User: The target is a bacterial YCII-related domain-containing protein: MNEYMLLMHEDANDPQAADDPERWRQYLARLRSSGRFDGGSAIGSGERFRKGHPSQPSGRGLGGFIRVRAASLQEAEGFLVGNPVFEAGGTVEVRELPQT
The starting design is an 89-residue minibinder: RRRRVRVRFRMSRPRRSAWRQVRVDGVDVFVFVSDDAAKAATAKGGVAVTADGTAVTVFVEDGDNVTVDVTVDDDGTFDITIDFDVPDD

Folding the sequences together gives this model.
């Protein structure tokens, strides 16, 4: 089993659907019942730092993350179903968090 | 017996929405904050509070007697207090 991060962007075609509390409740409840959910959070404003450079605001882009366990990237893609950002036409990036 | 649990969040006013999930004493707590107060009316199965034009919706799975108190600090930060009873097991 590997761990995957779903990085949800703020580019949904239907922002009201992407932000619907009931859709989020239903999705998160399904993730919890799957036994594969390791938590998540919305992502807010921030700053970007590089040693020796002035800090920069984080641009708009990422709105949240979710961690899931799956055997492969293809299996992890199954967690896009019902994700409020994805179903509203937003971008969800799925990245592996390798274990060692 | 049942025990009463308190969870507190401090959250800035979101541009559109924000959410947090935590697990406390075996109980999942989901907090959703929206800049659209009408979103409180659309949530089912949760406790919704409107404060300063912002909707705060709290879902507590497997917890009882949920109360939510929301205050807004001088700097516009939301202080959200959630109290609920947990099962003895």
């Amino acid at each position: 089993m590997n761990e995957y991060m779903l990085l949800m962007h703020e580019d949904a075609n239907d922002p009201q659907a992407a932000d619907d509390p009931e859709r989020w409740r239903q999705y998160l409840a399904r993730l919890r019942s799957s036994g594969r959910f390791d938590g998540g959070s919305a992502i807010g404003s921030g700053e970007r730092f590089r040693k020796g450079h002035p800090s920069q605001p984080s641009g708009r882009g990422l709105g949240g993350f979710i961690r899931v366990r799956a055997a492969s990237l293809q299996e992890a893609e199954g967690f896009l179903v019902g994700n409020p950002v994805f179903e509203a036409g937003g971008t969800v990036e799925v990245r592996e968090l390798p274990q060692t | 017996r049942r025990r009463r649990v308190r969870v507190r969040f401090r959250m800035s006013r979101p541009r559109r929405s924000a959410w947090r999930q935590v697990r406390v004493d075996g109980v999942d707590v989901f907090v959703f904050v929206s800049d659209d107060a009408a979103k409180a009316a659309t949530a089912k199965g949760g406790v919704a509070v409107t404060a300063d034009g912002t909707a705060v919706t709290v879902f507590v799975e497997d917890g009882d007697n949920v109360t939510v108190d929301v205050t807004v600090d001088d700097d516009g930060t939301f202080d959200i207090t959630i109290d609920f009873d947990v099962p003895d097991d």
Where do they meet?

Model: The binder's strands lie against target helix residues P21, W24, R25, L28 and R32, and beside the target strand holding G40, S41 and A42. A binder loop reaches target E10 and D19. All structures and outcomes here are predicted by computation; none is measured.

User: What does D36Y do?

Model: Binder D36, in a loop, only grazes target Q16. The variant ranks worse than the start. It has no reliable placement, so poor tolerance of the bulky ring is only a guess.

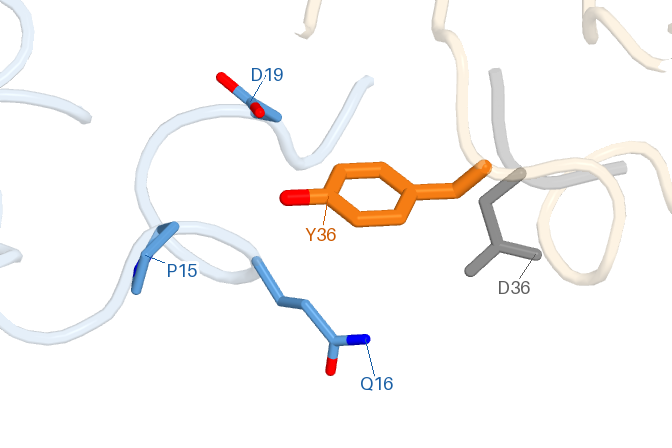
D36Y near target P15, Q16 and D19, with the old side chain gray, the new orange and target residues blue. Only one of the repeated predictions is pictured each time, with dashes for its possible hydrogen bonds; some don't hold up in repeat predictions, and the text doesn't count them.

User: And F32Y+E61R?

Model: Binder strand residue F32 rests against target P21 and W24, while loop residue E61 brushes target A29. The pair scores far below the start, with no dependable pose. Either the hydroxyl at a nonpolar contact or the charge reversal could be responsible.

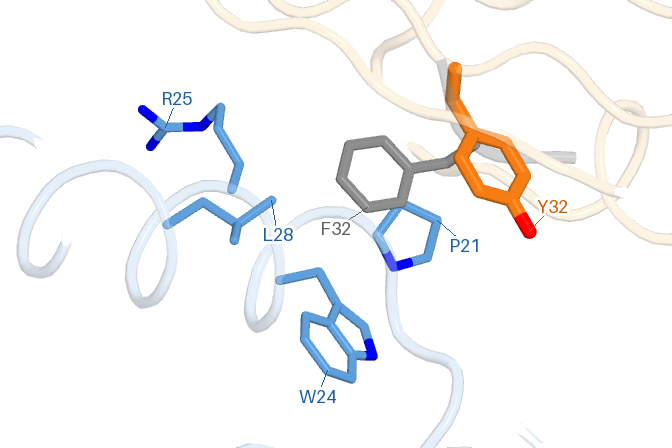
F32Y with target P21, W24, R25 and L28.

User: What about R16I?

Model: From a binder loop, R16 lies against target D19 and forms a salt bridge with it. Predicted affinity decreases sharply. The bound arrangement becomes uncertain, plausibly because isoleucine cannot pair with the aspartate.

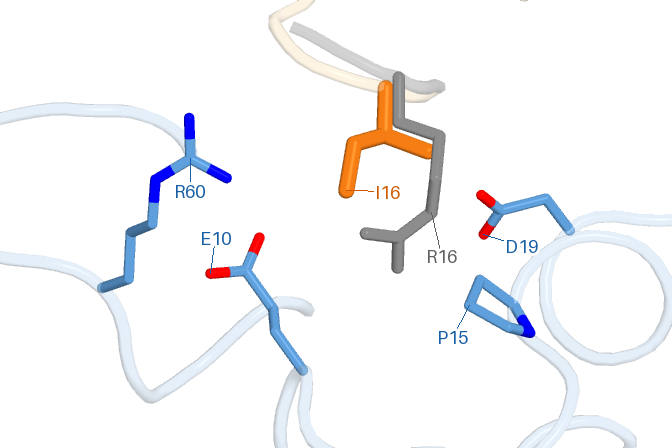
R16I with target E10, P15, D19 and R60.

User: How does V33L fare?

Model: Binder V33, on the third strand, has no lasting target contact. This variant ranks better and becomes the working design. Leucine makes no steady contact either, so the interface leaves the gain unexplained.

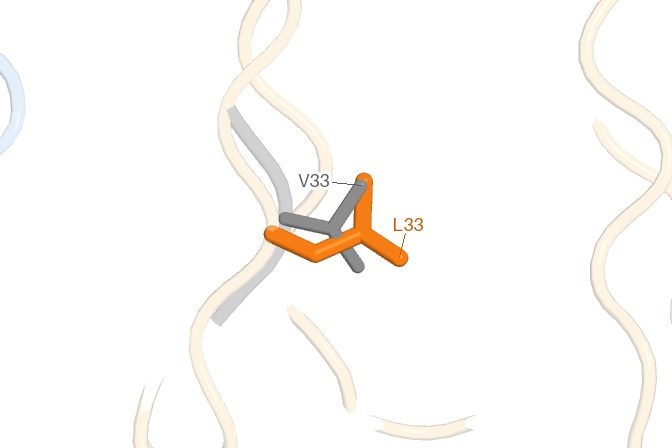
V33L, with no target residue nearby.

User: What happens with W19I?

Model: Binder W19, on the second strand, nestles against target W24, L28, G40, S41 and A42, and shares a backbone hydrogen bond with A42. The edit is predicted to weaken binding greatly. No clear pose emerges; isoleucine is probably too small to span helix and strand.

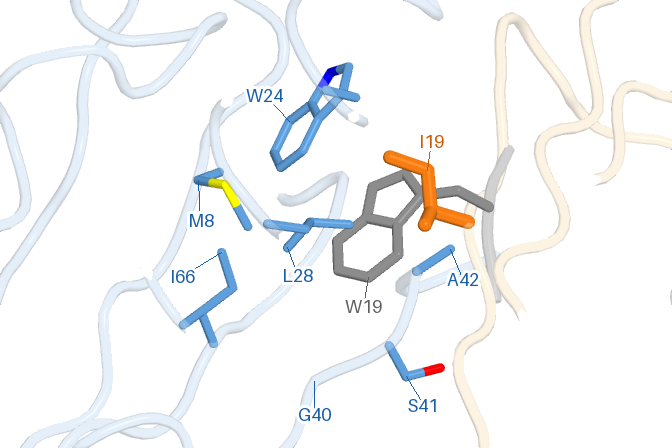
W19I with target W24, L28 and G40 to A42.

User: And S12A+Q21E?

Model: Binder loop residue S12 has no steady partner, while strand residue Q21 leans on target F37. Predicted affinity increases, and both edits join the working design. Binder A12 stays unengaged; E21 keeps the F37 contact and adds a salt bridge to target R32. Binder F30 also reaches target R25, and binder R23 no longer sits near the like-charged R32. Better charge matching is a plausible cause, though neither edit is tested alone.

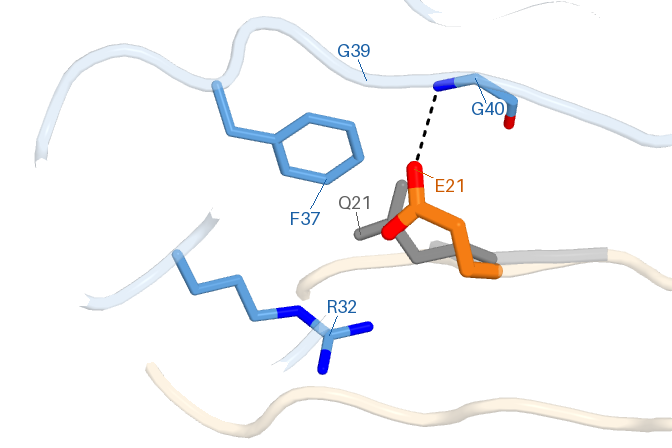
Q21E with target R32, F37, G39 and G40.

User: What does S17A+A41D do?

Model: Binder strand residue S17 hydrogen-bonds to target D19; helix residue A41 has no regular contact. The pair scores below the working design. Binder A17 still touches D19 but loses the bond, and D41 finds no partner. The missing hydroxyl may be the cost.

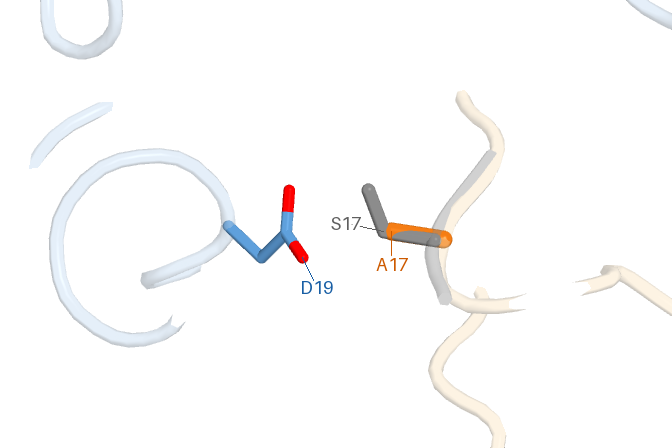
S17A with target D19.

User: How about R16K?

Model: In the working design, binder R16 touches target P15 and pairs with D19. The variant ranks far worse. Lysine retains the salt bridge but loses P15, suggesting that arginine's reach and broad tip matter beyond its charge.

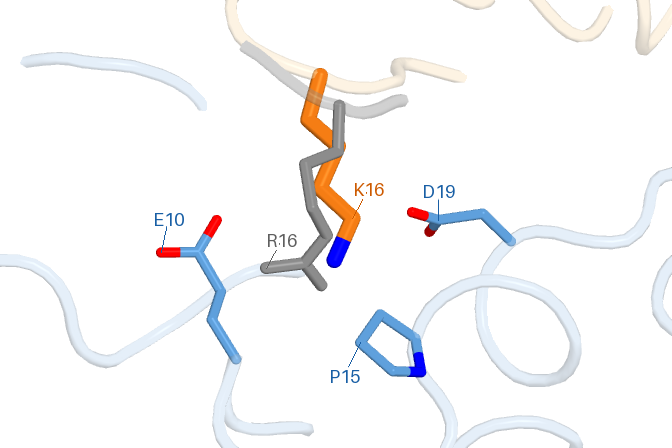
R16K with target E10, P15 and D19.

User: And A38S+A41D?

Model: Neither alanine, both in the binder's helix, steadily touches the target. The pair is predicted to be harmless, ranking about level, and is not kept. The new residues stay unengaged, though binder T57 now meets target P21. This hints that S17A drove the earlier loss with A41D.

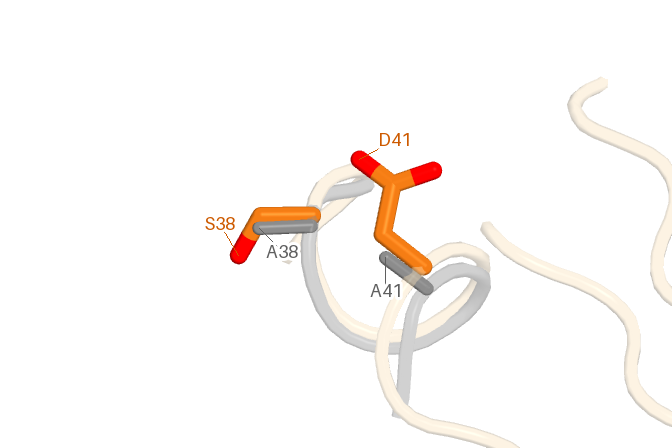
A38S+A41D, with no target residue nearby.

User: What comes of T54V?

Model: Binder T54, on the fifth strand, lacks a stable target contact. The edit is predicted to be harmful. Valine, which trades a hydroxyl for a methyl, lacks one too, so the contacts offer no explanation.

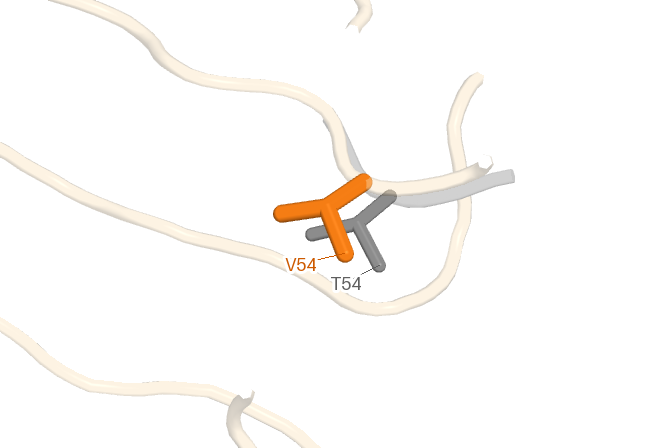
T54V, with no target residue in range.

User: And K44P?

Model: Binder loop residue K44 hydrogen-bonds through its backbone to target E22. Predicted affinity decreases. The contact disappears, likely because proline has no backbone amide hydrogen to donate and restricts the loop's shape.

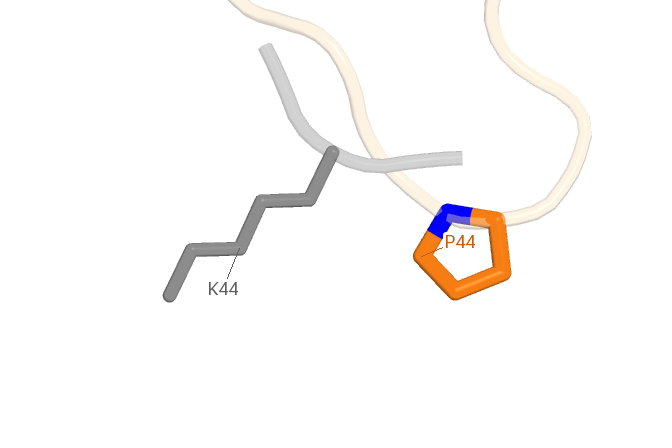
K44P, with the old binder overlaid on the new pose and no target residue nearby.

User: What about F32V?

Model: Binder F32 now covers target D19, D20, P21 and W24. The variant scores far below the working design and cannot be placed with confidence. A short, branched valine probably cannot fill the ring's space.

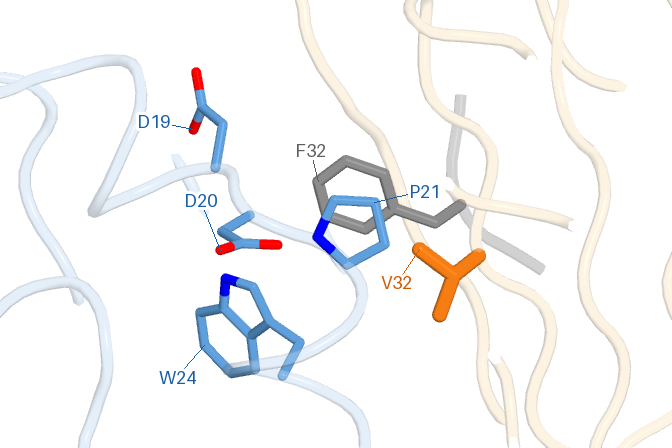
F32V with target D19, D20, P21 and W24.

User: How does A43L+E61I fare?

Model: Both sit in binder loops: A43 skims target E22, and E61 now forms a salt bridge with target R25. Together they are predicted to weaken binding greatly. No trustworthy pose remains; the lost charge, leucine's bulk or both may be responsible.

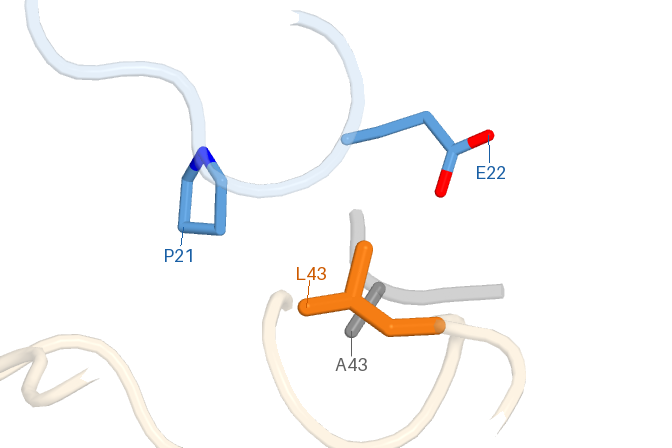
A43L with target P21 and E22.

User: And W19N?

Model: Binder W19 contacts target W24 and G40 to A42, with its backbone bond to A42. This variant ranks far worse, and its placement is unresolved. With both polar asparagine and nonpolar isoleucine falling short, the large flat ring seems to be what counts.

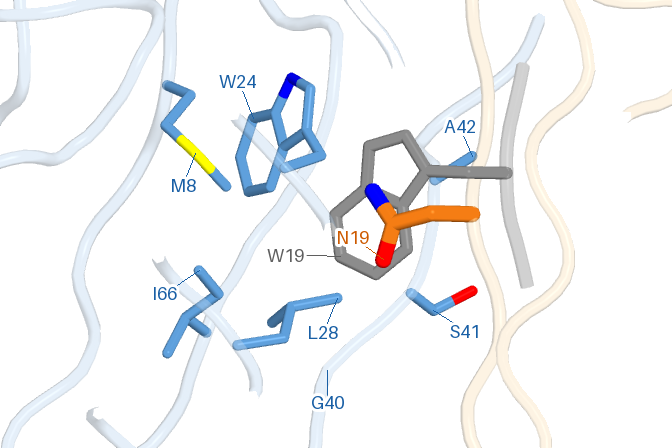
W19N with target W24, L28 and G40 to A42.

User: What does E61D do?

Model: Binder E61 pairs with target R25. Predicted affinity decreases steeply. Aspartate only grazes target R25 and R32, although binder W19 gains contact with target I66. One methylene shorter, the acid apparently cannot hold the salt bridge.

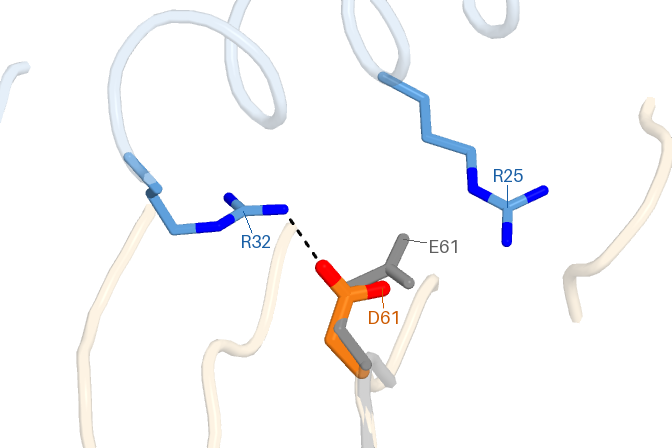
E61D with target R25 and R32.

User: What about D28E+D36F?

Model: Binder D28, on the third strand, lies against target R32 in a salt bridge, while D36 brushes target Q16. The pair is predicted to be very harmful. Binder E28 keeps the bridge, and F36 settles against target P15, Q16 and D19. Binder T57 gains target P21, and W19 gains target L28 but loses A42, backbone bond included. The added contacts may come at the expense of strand pairing, though neither edit can be singled out.

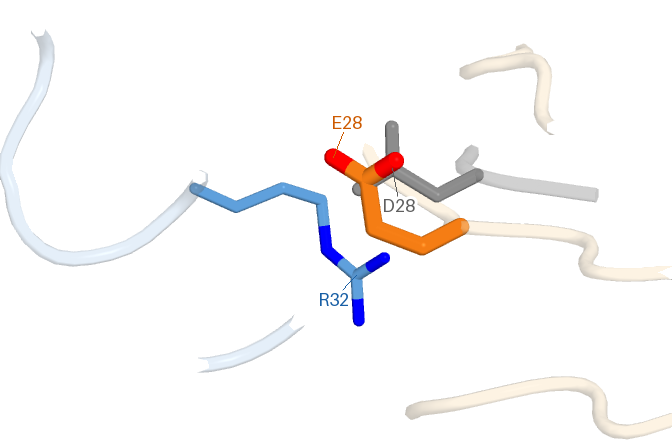
D28E with target R32.

User: And V22A?

Model: Binder V22, on the second strand, makes no persistent target contact. The variant scores above the working design and replaces it. Alanine makes none either, so any explanation, such as altered packing within the binder, is speculative.

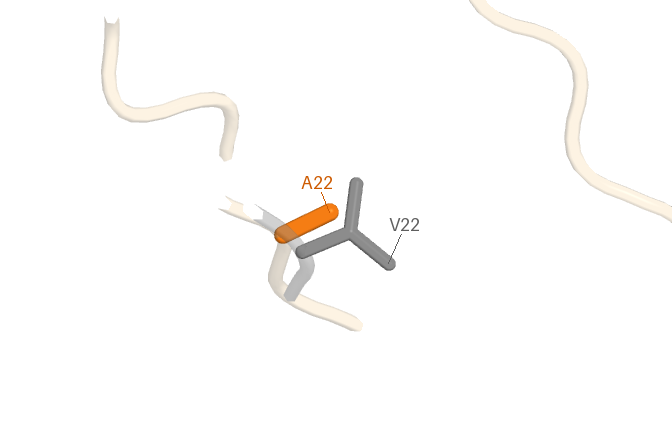
V22A, with no target residue nearby.

User: How about K39V?

Model: From the binder's helix, K39 hydrogen-bonds to the backbone of target Q16. The edit ranks far worse. Valine touches target P21 instead, while binder E21 loses a hydrogen bond to the target G40 backbone and binder F30 loses target W24. The long lysine may help seat the whole interface.

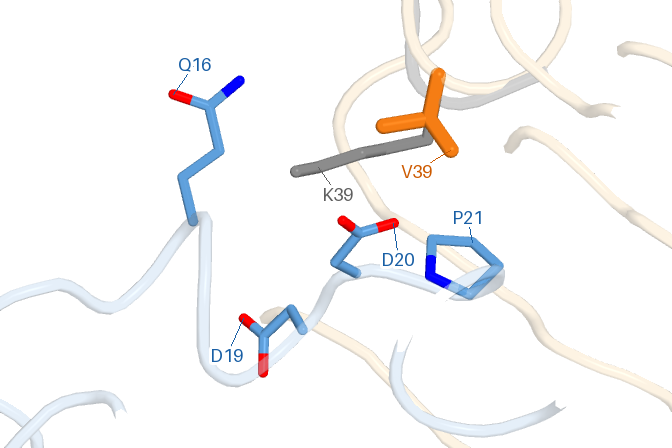
K39V with target Q16, D19, D20 and P21.

User: What happens with D28W?

Model: Binder D28 holds its salt bridge against target R32. The variant scores far below the working design. Tryptophan still touches R32 but cannot pair with its charge. Binder E61 switches its bridge from target R25 to R32, and binder W19 loses its backbone bond to target A42, suggesting a shifted interface.

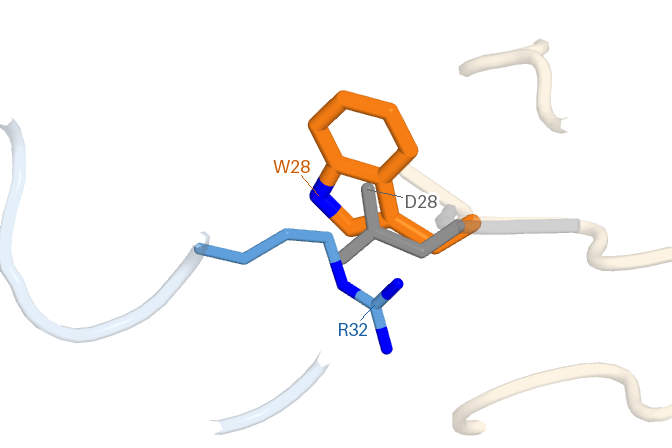
D28W with target R32.

User: Which design is best overall?

Model: The one carrying S12A+Q21E+V22A+V33L, which ranks far better than the start and has a confidently predicted interface: RRRRVRVRFRMARPRRSAWREARVDGVDVFVFLSDDAAKAATAKGGVAVTADGTAVTVFVEDGDNVTVDVTVDDDGTFDITIDFDVPDD

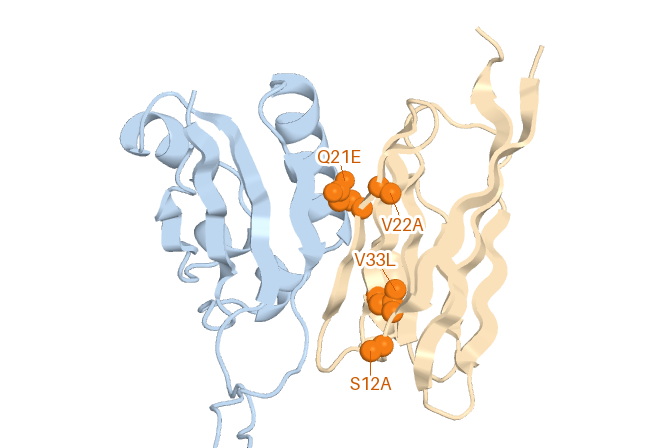
The final complex, target pale blue and binder pale orange, with side chains that differ from the start as orange spheres.

User: What does this target want from a binder?

Model: The predictions favor an aromatic center. Binder W19 spans the target's helix and strand, with a backbone bond to target A42, and binder F32 covers target P21 and W24. Binder F30 and F59 add packing, though neither is varied.

Around that center, they favor polar side chains of suitable charge and length: binder R16 and probably S17 for target D19, binder K39 for the target Q16 backbone, binder E61 for target R25, and binder D28 and probably E21 for target R32. Binder A22 and L33 are also favored, for reasons the contacts do not reveal.

They argue against shrinking the central rings, stripping charge from salt bridges, or placing proline at binder position 44 or a bulky ring at 36. Even charge-preserving edits such as R16K and E61D are predicted to be costly, and extra contacts do not guarantee a better rank.